User: What surface does this nanobody cover on its target, the Octopus protein P subunit p14-like isoform X2?

Target: MKTLKLQRIVVKSPLRNWFLLVKIEFADQNNTIKAASFKSLLLMAVRSLHGEIAASANIFVRKFDEQKLETILMVPHTHLLHLWTSIITVTNLCDKACTLHVLQVSQHLMAIGNSSRQLSYPT

Starting nanobody: QLQLVESGGGLVQPGGSLRLSCEASGFTFSNAILGWYRQAPGKQRELVAFIDTDGTTNYADSVKGRFTISRDNAKNTVYLQMNSLRPEDTAIYYCAALEIEYNRLNGLWGKGTPVTVSS

Predicted complex (target, then binder):
């Protein structure tokens, strides 16, 4: 009898991750941003709205396309609300007016209809 | 029309209790992560508590042991029971709902309900 082992497996727990396809739309179409700058500014927004503990969550930029200004973010389920509320409150990046759009969400990276470029991981 | 309406705020003495309610209109909570945020005058909005679709809860450290979040999906309502209130809890309290619908996020803020803790 391995009830303990079964319950560990079923914890289905904090290991569940979500992938968000996010589009960055600058008011000035000539504006752009690098992956590292975007990650830093996004984490600052999370910290501002939810405090330092939430900002320590494992939010990762899995893909960043500078030409399309699209990114795939990965976040644990426990911080999905934190990430979403932070995204919708962003109005500028580096003092450049913008809006962030969450275009897709999935539990699987391959279900996101994104391009083949997985070349830009911040840090 | 889709909206979240908070109620139950008011003036209360330190050490007192209040129960906030947030009711959805025009959509269903069953697939939503629900949260309470607050914003004190001159400060940034901050998370107070959230409750996941399976009932799992999480609290800001400043309210642990004093506040309890709960949900009633049949009534499309999320609650915040606030006990042992302190003047530092004075803020406008906002409800947030984030529904995961297939491959999209549908999220909404409420308009807020004021809470004042003062003698």
């Amino acid at each position: 009898m391995k009830t303990l082992k079964l319950q560990r497996i079923v914890v289905k727990s904090p290991l569940r991750n979500w992938f968000l396809l996010v589009k960055i739309e600058f008011a000035d179409q000539n504006n752009t941003i690098k992956a590292a700058s975007f990650k830093s500014l996004l984490l600052m927004a999370v910290r501002s709205l939810h405090g330092e503990i939430a900002a320590s969550a494992n939010i990762f930029v899995r893909k960043f396309d500078e030409q399309k200004l699209e990114t795939i973010l990965m976040v644990p389920h426990t911080h999905l609300l934190h990430l979403w509320t932070s995204i919708i409150t962003v109005t500028n990046l580096c003092d450049k007016a913008c809006t962030l759009h969450v275009l897709q969400v999935s539990q699987h990276l391959m279900a996101i209809g994104n391009s083949s470029r997985q070349l830009s991981y911040p840090t | 029309q889709l909206q979240l309406v908070e109620s139950g705020g008011g003036l209360v003495q330190p050490g007192g209790s209040l129960r906030l309610s947030c009711e959805a209109s025009g959509f269903t909570f069953s697939n939503a992560i629900l949260g309470w945020y607050r914003q004190a005058p001159g400060k940034q909005r901050e998370l107070v508590a959230f409750i996941d679709t399976d009932g799992t809860t999480n609290y800001a450290d400043s309210v642990k042991g004093r506040f309890t979040i709960s949900r009633d999906n049949a009534k499309n309502t999320v609650y915040l029971q606030m006990n042992s209130l302190r003047p530092e809890d004075t803020a406008i309290y906002y409800c947030a709902a984030l529904e995961i619908e297939y491959n999209r996020l549908n999220g909404l803020w409420g308009k807020g309900t004021p809470v004042t803790v003062s003698s």

Advisor: It covers a largely hydrophobic helical patch, including target L49, H50, L80, L81, W84 and T85, and reaches neighbouring strands at W18, V102 and V105. Every structure and outcome here is computed rather than measured. Numbering runs sequentially along each chain, without an antibody scheme.

User: Binder L98, in CDR3, rests against target L80, L81 and W84. Is the predicted effect of L98Y on affinity positive, negative, or null?

Advisor: Strongly negative. The variant has no reliable placement on the target, so its contacts are unknown. Tyrosine's ring may be too bulky for the space leucine fills.

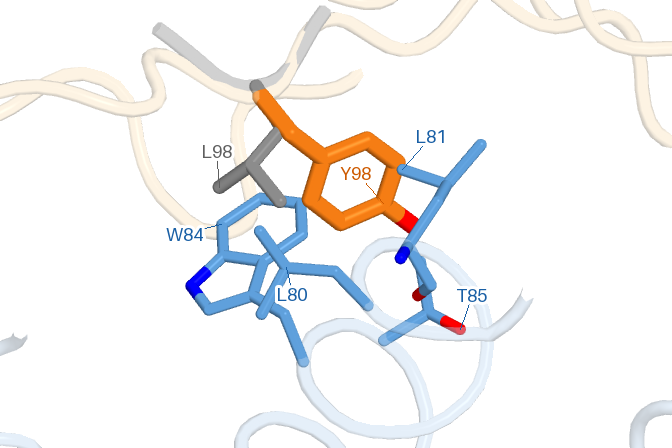
L98Y laid onto the earlier pose, with the old side chain gray, the new one orange, and target L80, L81, W84 and T85 blue. Dashes in these pictures mark polar contacts in a single prediction; the text counts only contacts that most of the models share.

User: Binder I100, also in CDR3, contacts target W18 and L80. Does I100M show enhanced predicted affinity over the best design so far?

Advisor: No, it is greatly diminished, and the binding mode becomes uncertain. Methionine is also hydrophobic, which suggests that isoleucine's compact, branched shape matters.

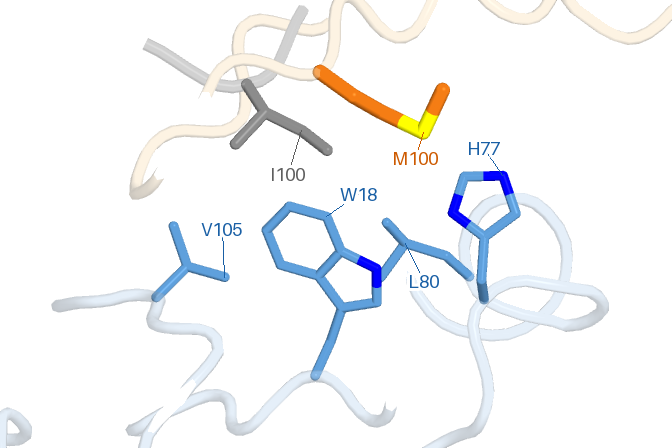
I100M beside target W18, H77, L80 and V105.

User: CDR3's L108 only grazes target W84. What happens to binding with L108P?

Advisor: It is predicted to fall sharply, with no dependable complex to inspect. Since leucine makes so little contact, proline may be distorting the loop's backbone.

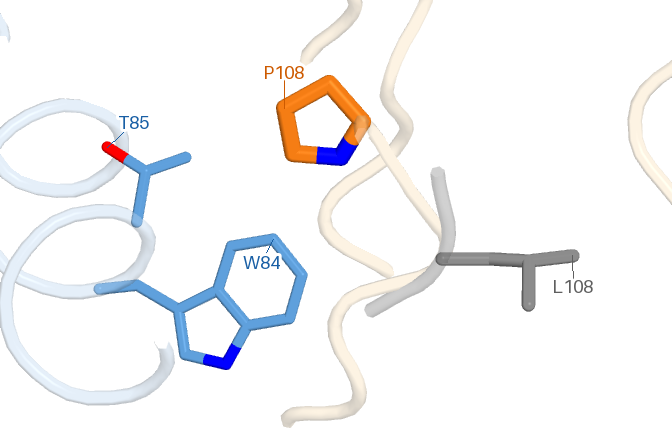
L108P laid onto the earlier pose, near target W84 and T85.

User: L98T changes the binder leucine lying against target L80, L81 and W84. Where does it stand relative to the best design so far?

Advisor: Far behind in predicted binding, and its position on the target is unresolved. Threonine is shorter and more polar, so it probably covers this hydrophobic patch poorly.

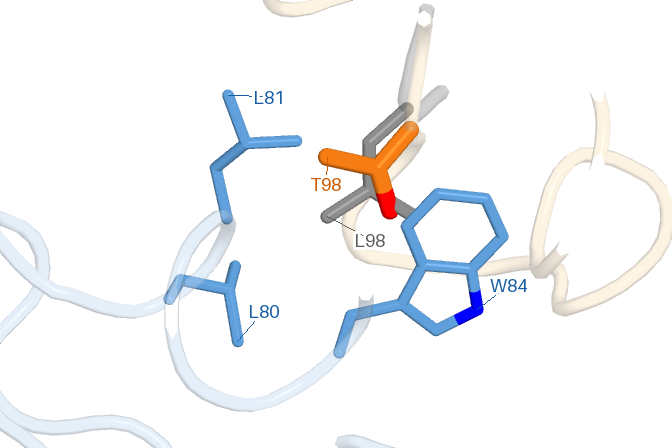
L98T laid onto the earlier pose, with target L80, L81 and W84.

User: Would L98P, replacing that same leucine, disrupt binding?

Advisor: Yes, severe disruption is predicted, and no trustworthy arrangement emerges. Proline likely lacks leucine's reach, and it also restricts the backbone.

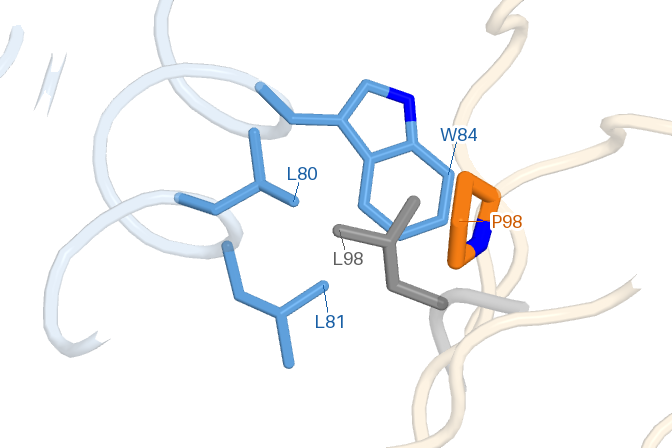
L98P beside target L80, L81 and W84.

User: Binder A97, at the base of CDR3, has marginal contact with target W84. Is the effect of A97K positive, negative, or null?

Advisor: Negative by a wide margin in the predictions, which cannot place the variant reliably. A long, charged lysine may not fit where the loop leaves the nanobody's core.

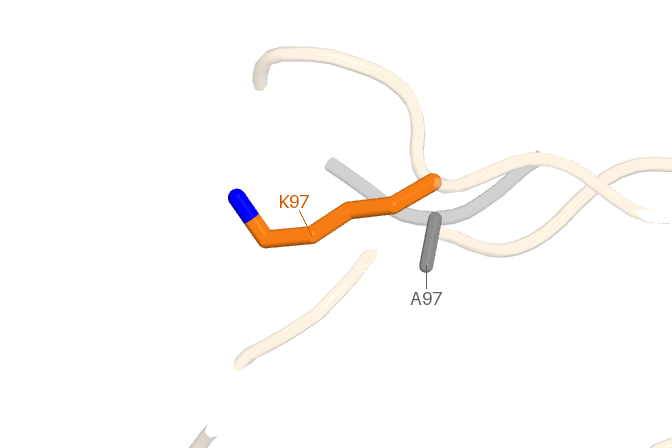
A97K laid onto the earlier pose, with no target residue close enough to draw.

User: CDR3's Y102 just brushes target V105. Does Y102H show enhanced predicted affinity?

Advisor: Yes, enhanced, and the mutation is carried forward. Histidine also only brushes V105. Nearby, binder N103 gains contact with target Q104, while binder L105 loses contact with target L80. The loop may settle differently, but histidine's own contacts do not explain the gain.

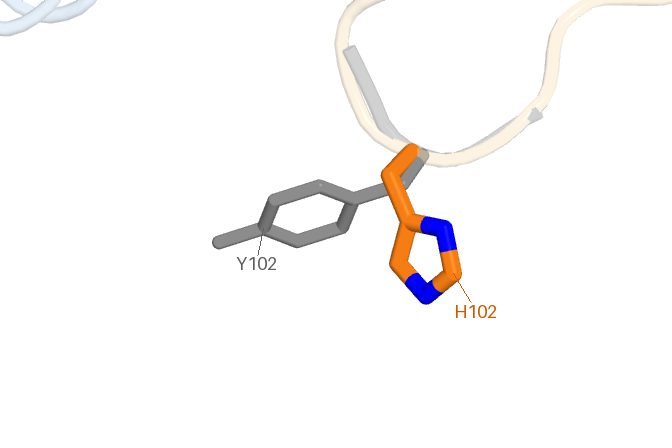
Y102H, with no target residue close enough to draw.

User: Binder L105, in CDR3, now nestles among target L20, W84, V102 and V105. What happens to binding with L105Y?

Advisor: It is expected to drop steeply. The modelled complex is too uncertain to give contacts, but a large ring with a polar tip probably crowds this hydrophobic site.

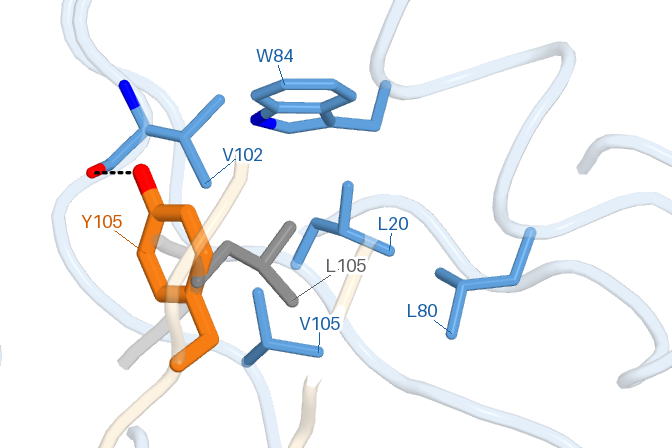
L105Y with target L20, L80, W84, V102 and V105.

User: CDR3's G107 lies at the very edge of contact with target W84. Where does G107Q stand against the best design so far?

Advisor: Far behind in the predictions, without a credible bound position. Glycine may provide a backbone shape or a clearance beside W84 that glutamine cannot.

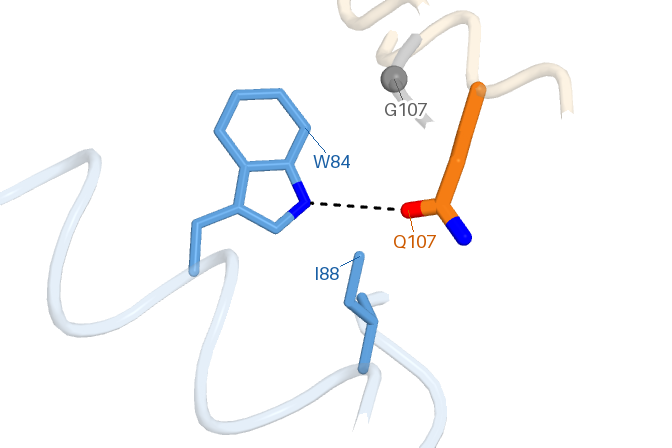
G107Q near target W84 and I88.

User: Binder N58, in CDR2, makes no consistent contact with the target. Would N58G disrupt binding?

Advisor: No, it enhances predicted binding, and it joins Y102H in the best design so far. Glycine makes no consistent contact either, and binder framework residue L47 loses its contact with target H82. These contacts leave the improvement unexplained.

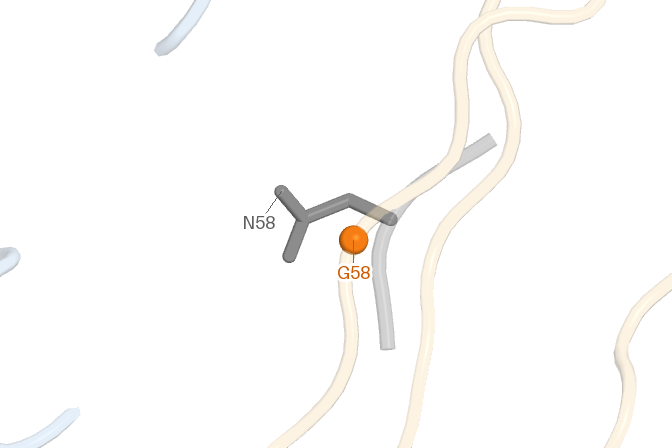
N58G, with no target residue near enough to show.

User: In this design, binder L105 touches target L80 again, along with L20, W84, V102 and V105. Is the effect of L105V positive, negative, or null?

Advisor: The computed effect is strongly negative. Valine keeps only target W84 and V105. Elsewhere, binder D52 gains packing against target H77, and binder I33 loses target L80. Valine seems to give up leucine's reach without supplying anything that compensates.

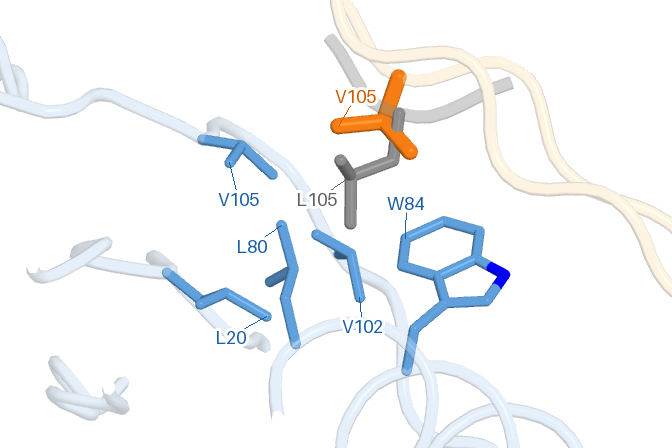
L105V with target L20, L80, W84, V102 and V105.

User: Binder L98 still sits against target L80, L81 and W84. With Y102H and N58G present, does L98P show enhanced predicted affinity?

Advisor: No, it is again much diminished. At this step the contacts can be read: proline keeps L81 and W84 but misses L80. Binder I33 also loses target L80, and binder L105 loses target L20, although binder I100 gains target V105. This supports the idea that leucine's length and shape suit the helix.

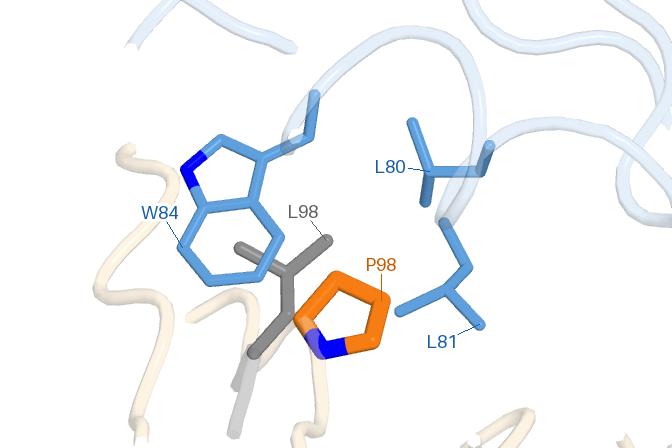
L98P near target L80, L81 and W84.

User: What happens to binding with I100P, which replaces the binder isoleucine touching target W18 and L80?

Advisor: Predicted binding goes far down, and no clear binding mode remains. Like methionine, proline probably fails to reproduce isoleucine's fit, and it may also bend the loop.

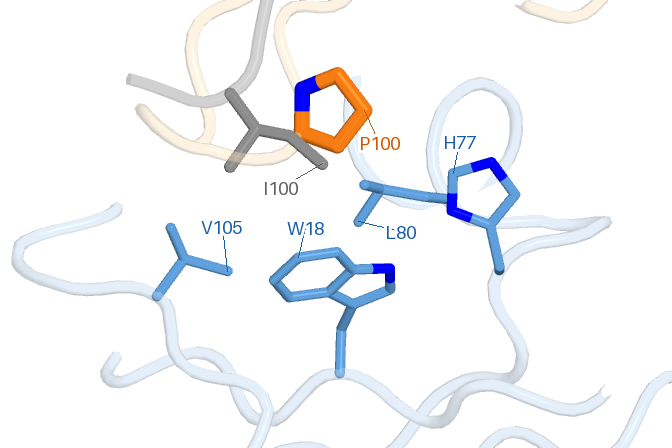
I100P laid onto the earlier pose, with target W18, H77, L80 and V105.

User: L105P replaces the binder leucine that contacts target L20, L80, W84, V102 and V105. Where does it stand relative to the best design so far?

Advisor: Ahead in predicted binding, so it is kept. Proline touches only target V102 and V105. Binder D52 gains packing against target H77 and binder I100 against target V105, while binder W109 loses its packing against target T89.

Being small is unlikely to be the explanation, given how valine fares. Proline may instead hold the loop in a shape that suits the backbone hydrogen bond between binder N103 and target V105, offsetting the lost contacts.

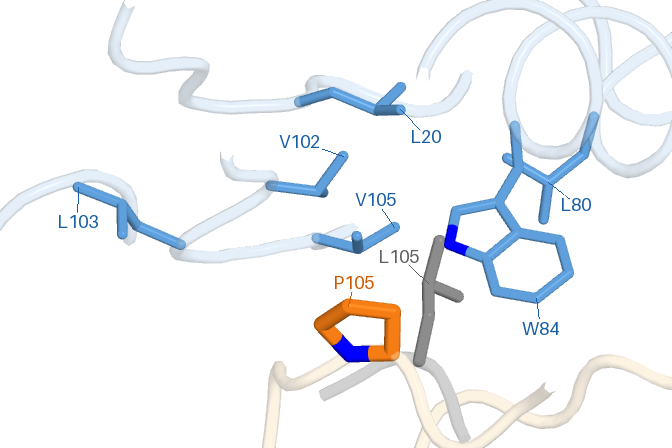
L105P with target L20, L80, W84, V102, L103 and V105.

User: Binder L34, in CDR1, scarcely reaches target L81. Would L34I disrupt binding?

Advisor: Yes, predicted binding weakens, so leucine stays. Isoleucine is similarly peripheral to L81, and binder Y37 and R45 gain contact with target L49. Those changes do not account for the loss, though altered packing inside the nanobody might.

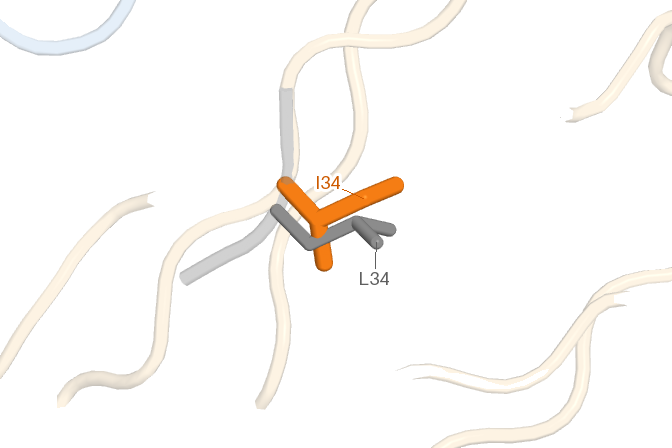
L34I, with no target residue near enough to show.

User: Which design ranks highest overall?

Advisor: The one carrying N58G, Y102H and L105P, which ranks far above the start and has a confidently predicted interface.

Its sequence: QLQLVESGGGLVQPGGSLRLSCEASGFTFSNAILGWYRQAPGKQRELVAFIDTDGTTGYADSVKGRFTISRDNAKNTVYLQMNSLRPEDTAIYYCAALEIEHNRPNGLWGKGTPVTVSS

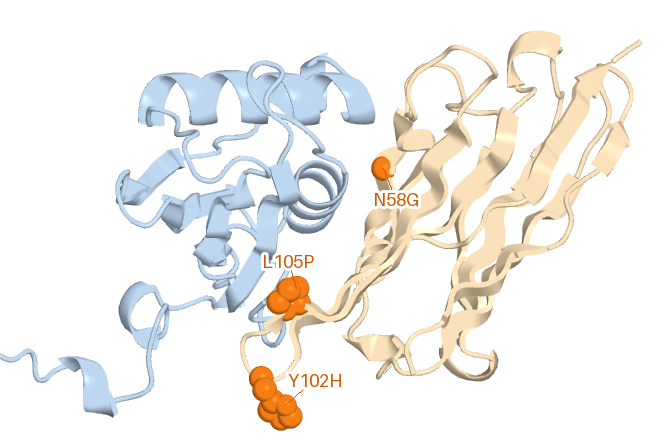
The whole final complex, with the target pale blue, the binder pale orange and the side chains that differ from the start as orange spheres.

User: What does this target want from a binder?

Advisor: The predictions favor closely fitting aliphatic side chains in CDR3: leucine at 98 against target L80, L81 and W84, and isoleucine at 100 against target W18, L80 and V105. Along the target strand, binder N103 pairs its backbone with V105, and proline is preferred to leucine at binder position 105. Histidine at binder 102 and glycine at 58 are also favored, apparently indirectly.

Other modelled contacts come from positions never varied here. Binder I33 covers target L80 and L81, binder F50 meets target H82, and binder W109 lies against target L49, T85 and I88. Hydrogen bonds link binder Y37 to target H50 and T85, binder Q44 to target S48, binder D52 to target H77, and binder W109 to target T89, while binder L47 pairs its backbone with target L49.

On the binder, the predictions argue against tyrosine, threonine or proline at 98, methionine or proline at 100, and tyrosine or valine at 105. They also favor keeping L34, A97, G107 and L108, where the mutations tried are costly even though these residues make little contact with the target.